Reshaping a nanobody against an ATP synthase delta/epsilon subunit

The starting design is a 126-residue nanobody, modelled against strands of the ATP synthase F1 delta/epsilon subunit N-terminal domain-containing protein from Kiritimatiellales.

Target sequence: MAKLLRVKLITPQEVAFDGTAVAVTIPAETGEMQVYQGHIPVLARIIKGIIRIENSKTFVVCFQADEGFFRVTPDEVSLLVDQVTPMSSGRS

Starting nanobody: QVQLQESGGGLVQAGGSLRLSCAASERTDDIKLMGWFRQGPGKEREFAAAIRWSNGRTYYADSVKGRFTISRDNDKNTVYLQMNSLKPDDTAVYYCAAALIFIPALVPQAEEYDYWGQGTQVTVSS

Predicted starting complex, target first:
């Protein structure tokens, strides 16, 4: 059983990502934050920066994001941002 | 983990129709997208159609738009591909695919699909 987060990245216009991840890196107001499954609950503000979603060790998706908010539970990450632009998806 | 089983392939005359089915095994937890790719003789595998599981939105390659219709049965984890007005160029092995992620721009990209069926042959004679 993989230790996975359920992740949604949502804008007013569309769902930009819906799936699972081993890690999510978020440009939080208090500093860059990396979240794995089992993280304590968090509700915090996103500042402009790069959201990195590591679906697996071989697949990573990055989004340039404007400001927003994110919510973490041990099994879920929800990110609500005003705008996102896909930057790249990397496979190694 | 997830197993995909295609059915419905076969031989058909040009202008005819076929309906493909693909059922996912009971080990699916979080499929976001299901669809069909095809590979003709000597050609690269190409996207045909997909359906987003949560809301039923459909996506089609230009080469099949208007002739193929993808649909789903959420209760059975099953997707269908109704293929009408078939042409000899539609001859291919059709692969069912399922993805655990949904990224709108990447729907046609084979690399985004996590599970694949064994394929079912569709042959369209003139």

Numbering is sequential along each chain, and every substitution is in the nanobody. Its Lys32 (CDR1) and Arg52 (CDR2) form salt bridges with the target's Asp18. In CDR3, Phe102 makes a backbone hydrogen bond with that aspartate, while Ile101, Ile103 and Pro104 cover a hydrophobic patch formed by the target's Ala16, Phe17, Phe59 and Val61. Glu112 pairs with the target's Arg91. All structures and binding effects here come from evaluating computer models, and none is measured.

What happens when Leu100 goes to Gln and Ile101 to Gly in CDR3? The mutant is predicted to destabilize the complex severely. Leu100 only grazes the target, but Ile101 lies against its Phe17 and Phe59. No reliable binding position emerges, perhaps because glycine removes that hydrophobic cover and loosens the loop.

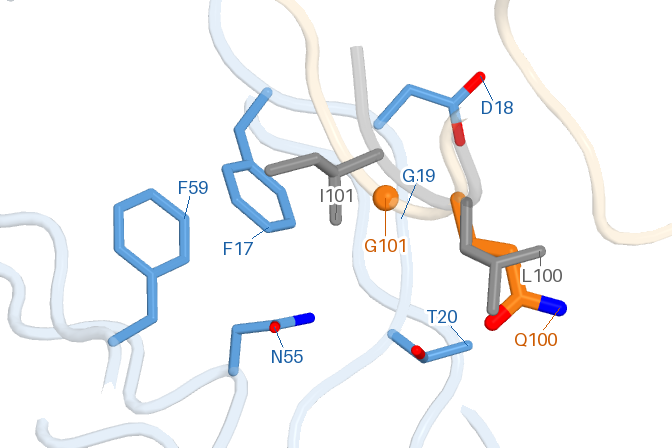
Ile101 to Gly and Leu100 to Gln, overlaid on the starting pose near the target's Phe17 and Phe59, with old side chains gray, new ones orange and target residues blue. Only one of the repeated predictions is pictured each time, with dashes for its possible hydrogen bonds; the text counts only contacts that most of the models share.

How does CDR3 take Phe102 to Arg with Ile103 to Phe? The pair is predicted to be very damaging. The original residues bond to the backbone of the target's Asp18 and rest on its Phe17 and Val61, whereas the mutant's placement is uncertain. Added charge at 102 or added bulk at 103 could be responsible.

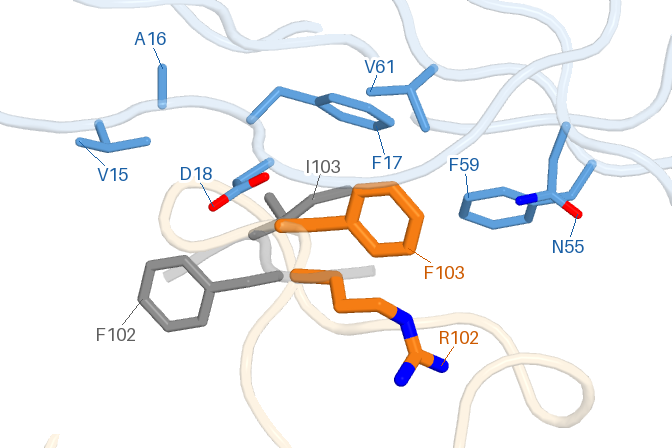
Phe102 to Arg and Ile103 to Phe beside the target's Phe17, Asp18 and Val61.

What of Asp30 to Ser in CDR1 and Leu106 to His in CDR3? Together they are predicted to diminish binding, and the model cannot settle on a pose. Asp30 has no consistent partner and Leu106 merely brushes the target's Ser89, so the contacts do not explain this result.

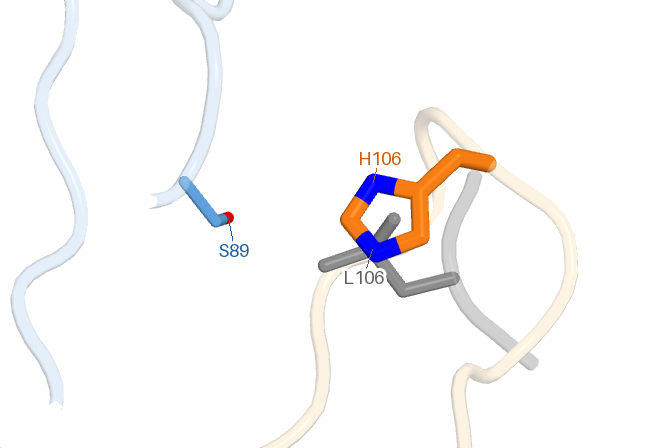
Leu106 to His near the target's Ser89.

What follows from changing both Lys32 and Ile103 to Leu? The prediction is strongly deleterious, with no dependable arrangement of the complex. Leucine cannot keep lysine's salt bridge to the target's Asp18. At 103 it moves the side chain's branch point, which may alter the fit against the target's Phe17 and Val61.

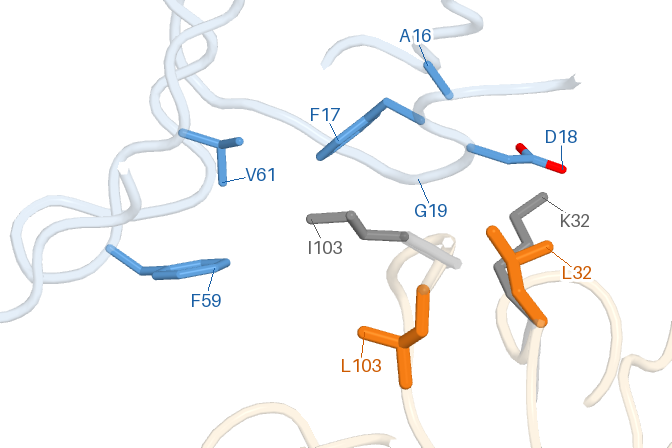
Lys32 to Leu and Ile103 to Leu, overlaid on the starting pose by the target's Phe17, Asp18 and Val61.

Suppose Phe102 goes to Pro and Pro104 to Ala: how does the design fare? This is predicted to be highly harmful and leaves the pose unresolved. Pro104 sits on the target's Ala16, and Phe102 bonds to the backbone of its Asp18. Proline has no amide hydrogen to donate, so placing it at 102 may disrupt that pairing.

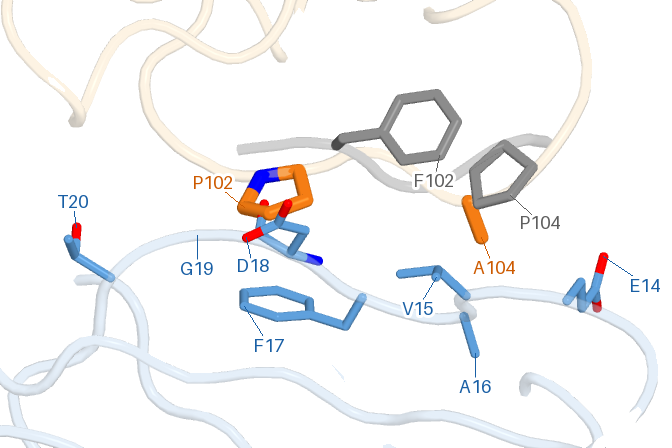
Phe102 to Pro and Pro104 to Ala, overlaid on the starting pose along the target's Ala16 to Asp18.

What do Arg57 to Lys in CDR2 and Pro104 to Leu bring? They are predicted to stabilize the complex, and this mutant becomes the best design so far. Neither residue at the binder's position 57 makes lasting contact. Where proline touches only the target's Ala16, Leu104 also reaches Glu14 and Pro86 and forms a backbone hydrogen bond with Ala16. Phe102 gains contact with the target's Val15, and Ile103 with its Phe59. Freeing the backbone amide at 104 is a plausible cause, though it is not tested alone.

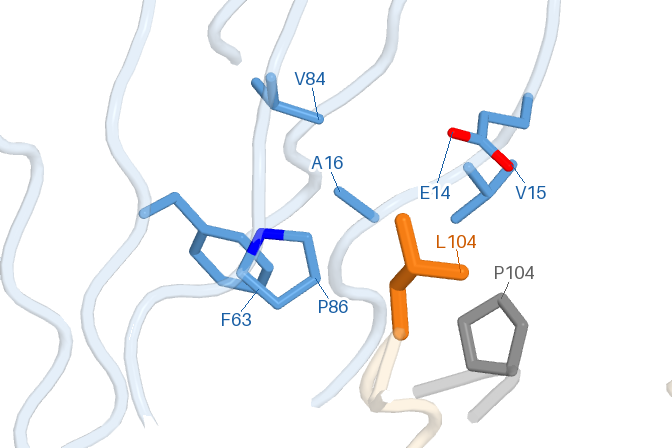
Pro104 to Leu beside the target's Glu14, Ala16 and Pro86.

On this new background, what do Phe102 to Tyr and Glu112 to Ser do? Binding is predicted to diminish, and no convincing pose remains. Tyrosine adds a hydroxyl to the ring lying on the target's Val15. Serine shortens CDR3's Glu112, which here rests on the target's Phe59 and hydrogen-bonds through backbone to the target's Lys57. Either could unsettle the loop.

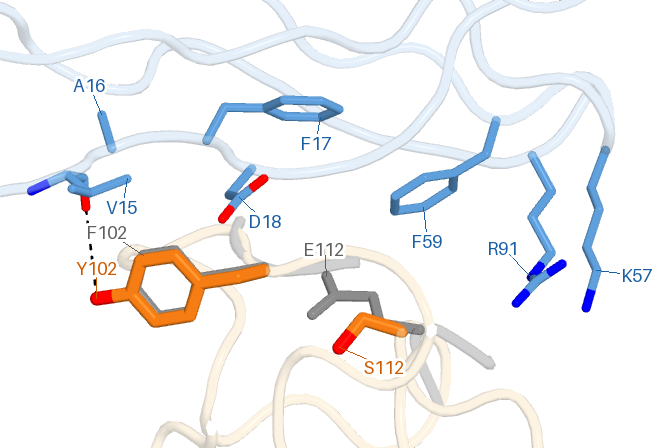
Phe102 to Tyr and Glu112 to Ser with the target's Val15, Asp18, Lys57 and Phe59.

How do Leu104 to Val and Glu112 to Met compare? They are predicted to be deleterious. Val104 keeps the backbone bond to the target's Ala16 but loses packing on Ala16 and Pro86. Met112 loses the bond to the target's Lys57 and hardly meets Phe59. New contacts from Ala105 and Leu106 to the target's Pro86 and Ser89 apparently do not compensate.

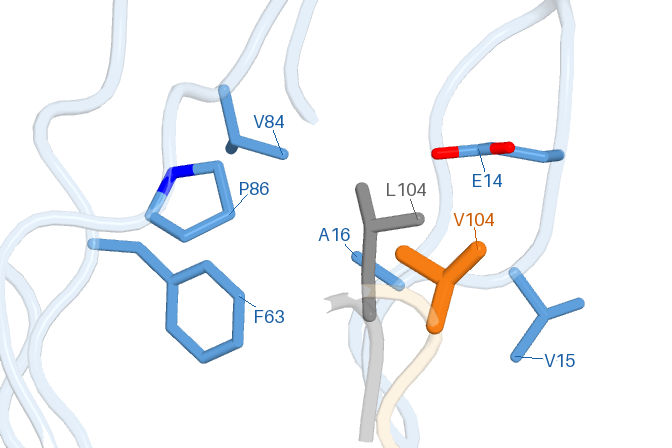
Leu104 to Val near the target's Glu14, Ala16 and Pro86.

What is the effect of Ile101 to Tyr with Glu111 to Gln in CDR3? A harmful one is predicted. Ile101 now lies on the target's Gly19 and Phe59; tyrosine leaves Phe59, reaches the target's Asn55 and Lys57, and hydrogen-bonds to Thr20. Uncharged Gln111 gives up a salt bridge with the target's Arg91. The new polar contacts seem not to repay those losses.

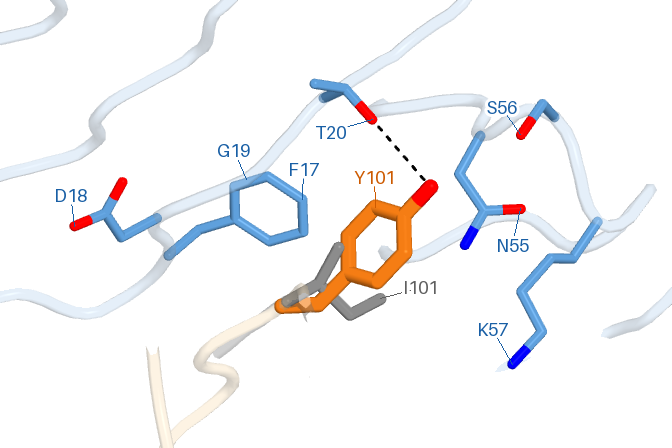
Ile101 to Tyr among the target's Gly19, Thr20, Asn55 and Lys57.

What if Ile101 goes to Ala and Leu104 to Pro? The combination is predicted to destabilize the complex. Ala101 touches the target's Phe17 instead of Gly19 and Phe59. Proline forfeits the backbone bond to the target's Ala16 and the reach to Glu14 and Pro86, while Phe102 leaves Val15. Despite gains at Lys32 and Tyr113, the result fits the idea that 104 benefits from a free amide.

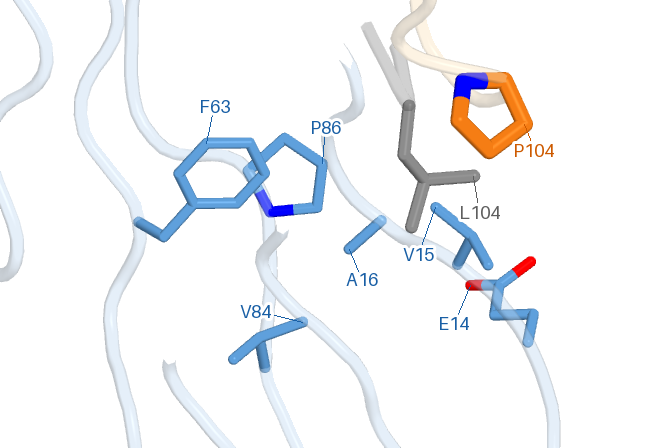
Leu104 to Pro by the target's Glu14, Ala16 and Pro86.

Where do Arg52 to Lys and Phe102 to Ile lead? They are predicted to diminish binding sharply, with no trustworthy pose. Both original residues engage the target's Val15 and Asp18. Lysine keeps the charge but lacks arginine's flat end, and isoleucine lacks the ring, so shape may matter here.

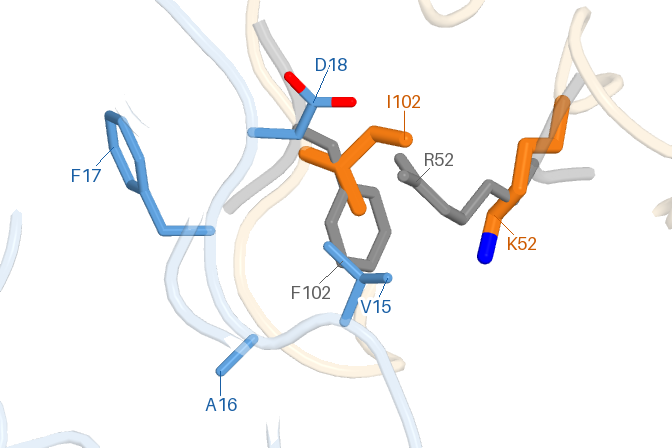
Arg52 to Lys and Phe102 to Ile near the target's Val15 and Asp18.

How does the design respond to Leu104 to Ala and Glu112 to Phe? The pair is predicted to be about neutral, and the best design so far stays unchanged. Ala104 sheds leucine's packing but retains the backbone bond to the target's Ala16. Phe112 stays on the target's Phe59 without bonding to its Lys57, and Ile101 leaves Gly19. The backbone may matter more than bulk at 104, unless the new ring masks a loss.

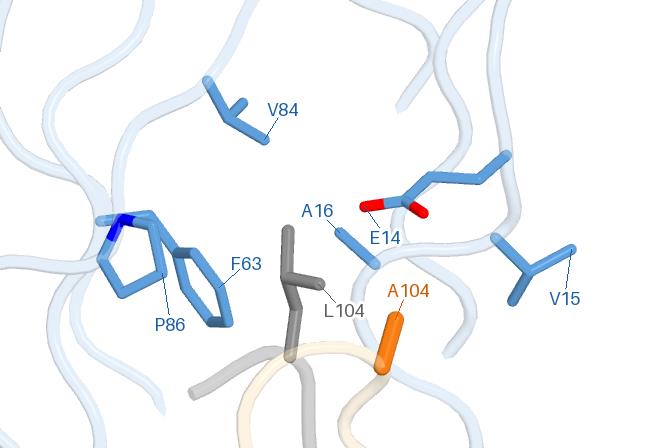
Leu104 to Ala beside the target's Glu14, Ala16 and Pro86.

What about Phe102 to Leu with Glu111 to Gln? These are predicted to be damaging, and the binder's position becomes uncertain. Leucine removes the ring from the target's Val15, while glutamine removes the charge facing its Arg91. The Tyr101 mutant keeps a pose despite Gln111, which casts suspicion on Leu102.

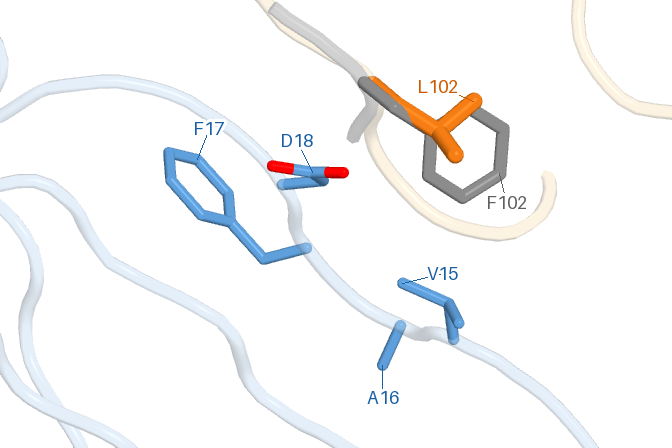
Phe102 to Leu next to the target's Val15 and Asp18.

What comes of Arg52 to Tyr and Ile101 to Val? They are predicted to boost binding greatly, and both are carried forward. Tyr52 stays on the target's Val15 and replaces the Asp18 salt bridge with packing and a hydrogen bond. Val101 moves from the target's Gly19 and Phe59 onto Phe17. Phe102 now packs on Asp18 too, and Ala105 takes over from Leu104 at the target's Pro86. A snugger fit is plausible, but neither substitution can claim it alone.

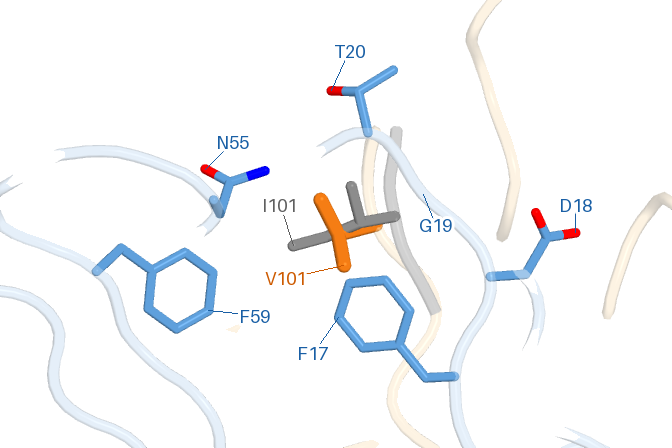
Ile101 to Val near the target's Phe17, Gly19 and Phe59.

What do Ile103 to Val and Leu104 to Arg then do? This mutant is predicted to be advantageous and becomes the best design so far. Arg104 preserves leucine's contacts with the target's Glu14 and Ala16, including the backbone bond, and adds a salt bridge to Glu14. Val103 keeps the target's Phe17 and Val61 but releases Phe59, which Val101 and Leu106 now cover. Glu111 gains a backbone hydrogen bond to the target's Arg91. Charge pairing and repacking may both contribute.

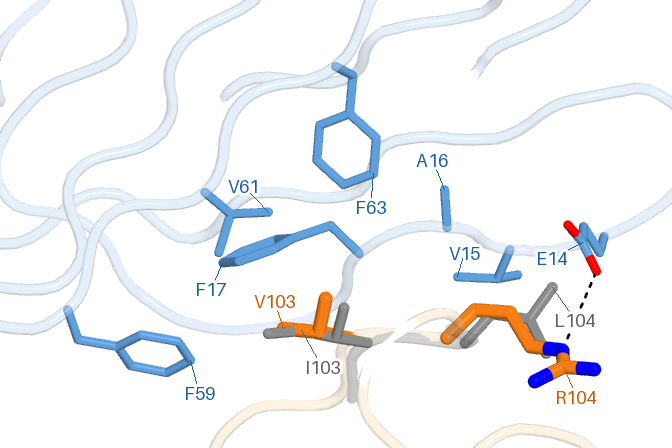
Ile103 to Val and Leu104 to Arg with the target's Glu14, Ala16, Phe17 and Val61.

How do Lys32 to Arg and Val101 to Ala fare? They are predicted to be severely deleterious. Arg32 retains the salt bridge to the target's Asp18, while Ala101 keeps Phe17 but loses Phe59. Thinner hydrophobic cover is the visible difference, although arginine's contribution cannot be excluded.

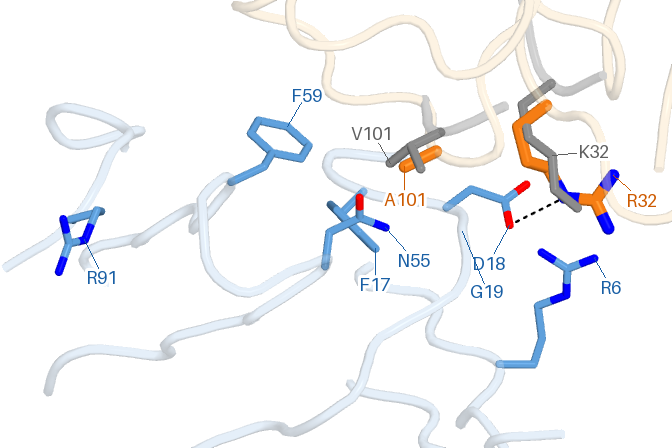
Lys32 to Arg and Val101 to Ala by the target's Phe17, Asp18 and Phe59.

The best design overall carries Tyr52, Lys57, Val101, Val103 and Arg104. It has a confidently modelled interface and is predicted to bind far better than the start.

Final nanobody: QVQLQESGGGLVQAGGSLRLSCAASERTDDIKLMGWFRQGPGKEREFAAAIYWSNGKTYYADSVKGRFTISRDNDKNTVYLQMNSLKPDDTAVYYCAAALVFVRALVPQAEEYDYWGQGTQVTVSS

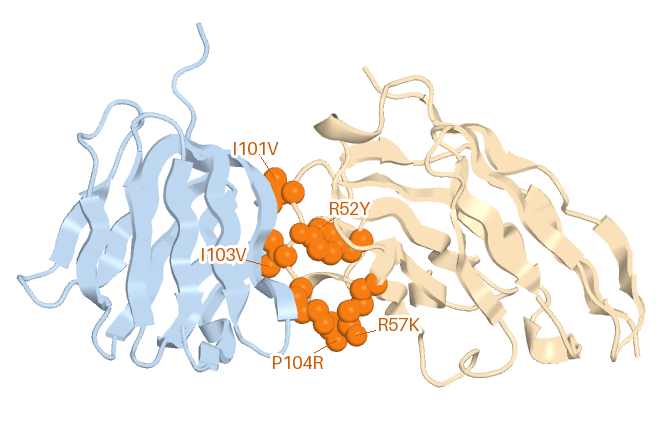
The whole final complex, with the target pale blue, the binder pale orange and side chains that differ from the start shown as orange spheres.

The predictions favor a CDR3 that pairs with the target's strand through backbone hydrogen bonds, from 102 to Asp18 and from 104 to Ala16. They favor Lys32 and Tyr52 around the target's Asp18, Phe102 over its Val15, and Arg104 facing its Glu14. Compact, branched valines at 101 and 103, helped by Leu106, suit the target's Phe17, Phe59 and Val61. At the edge, Glu111 and Glu112 make backbone hydrogen bonds to the target's Arg91, and Asp114 forms a salt bridge with it.

Because substitutions come in pairs, the warnings are inferences. The predictions discourage replacing Phe102 or Lys32, putting proline at 104, using glycine, alanine or tyrosine at 101, and placing leucine or phenylalanine at 103.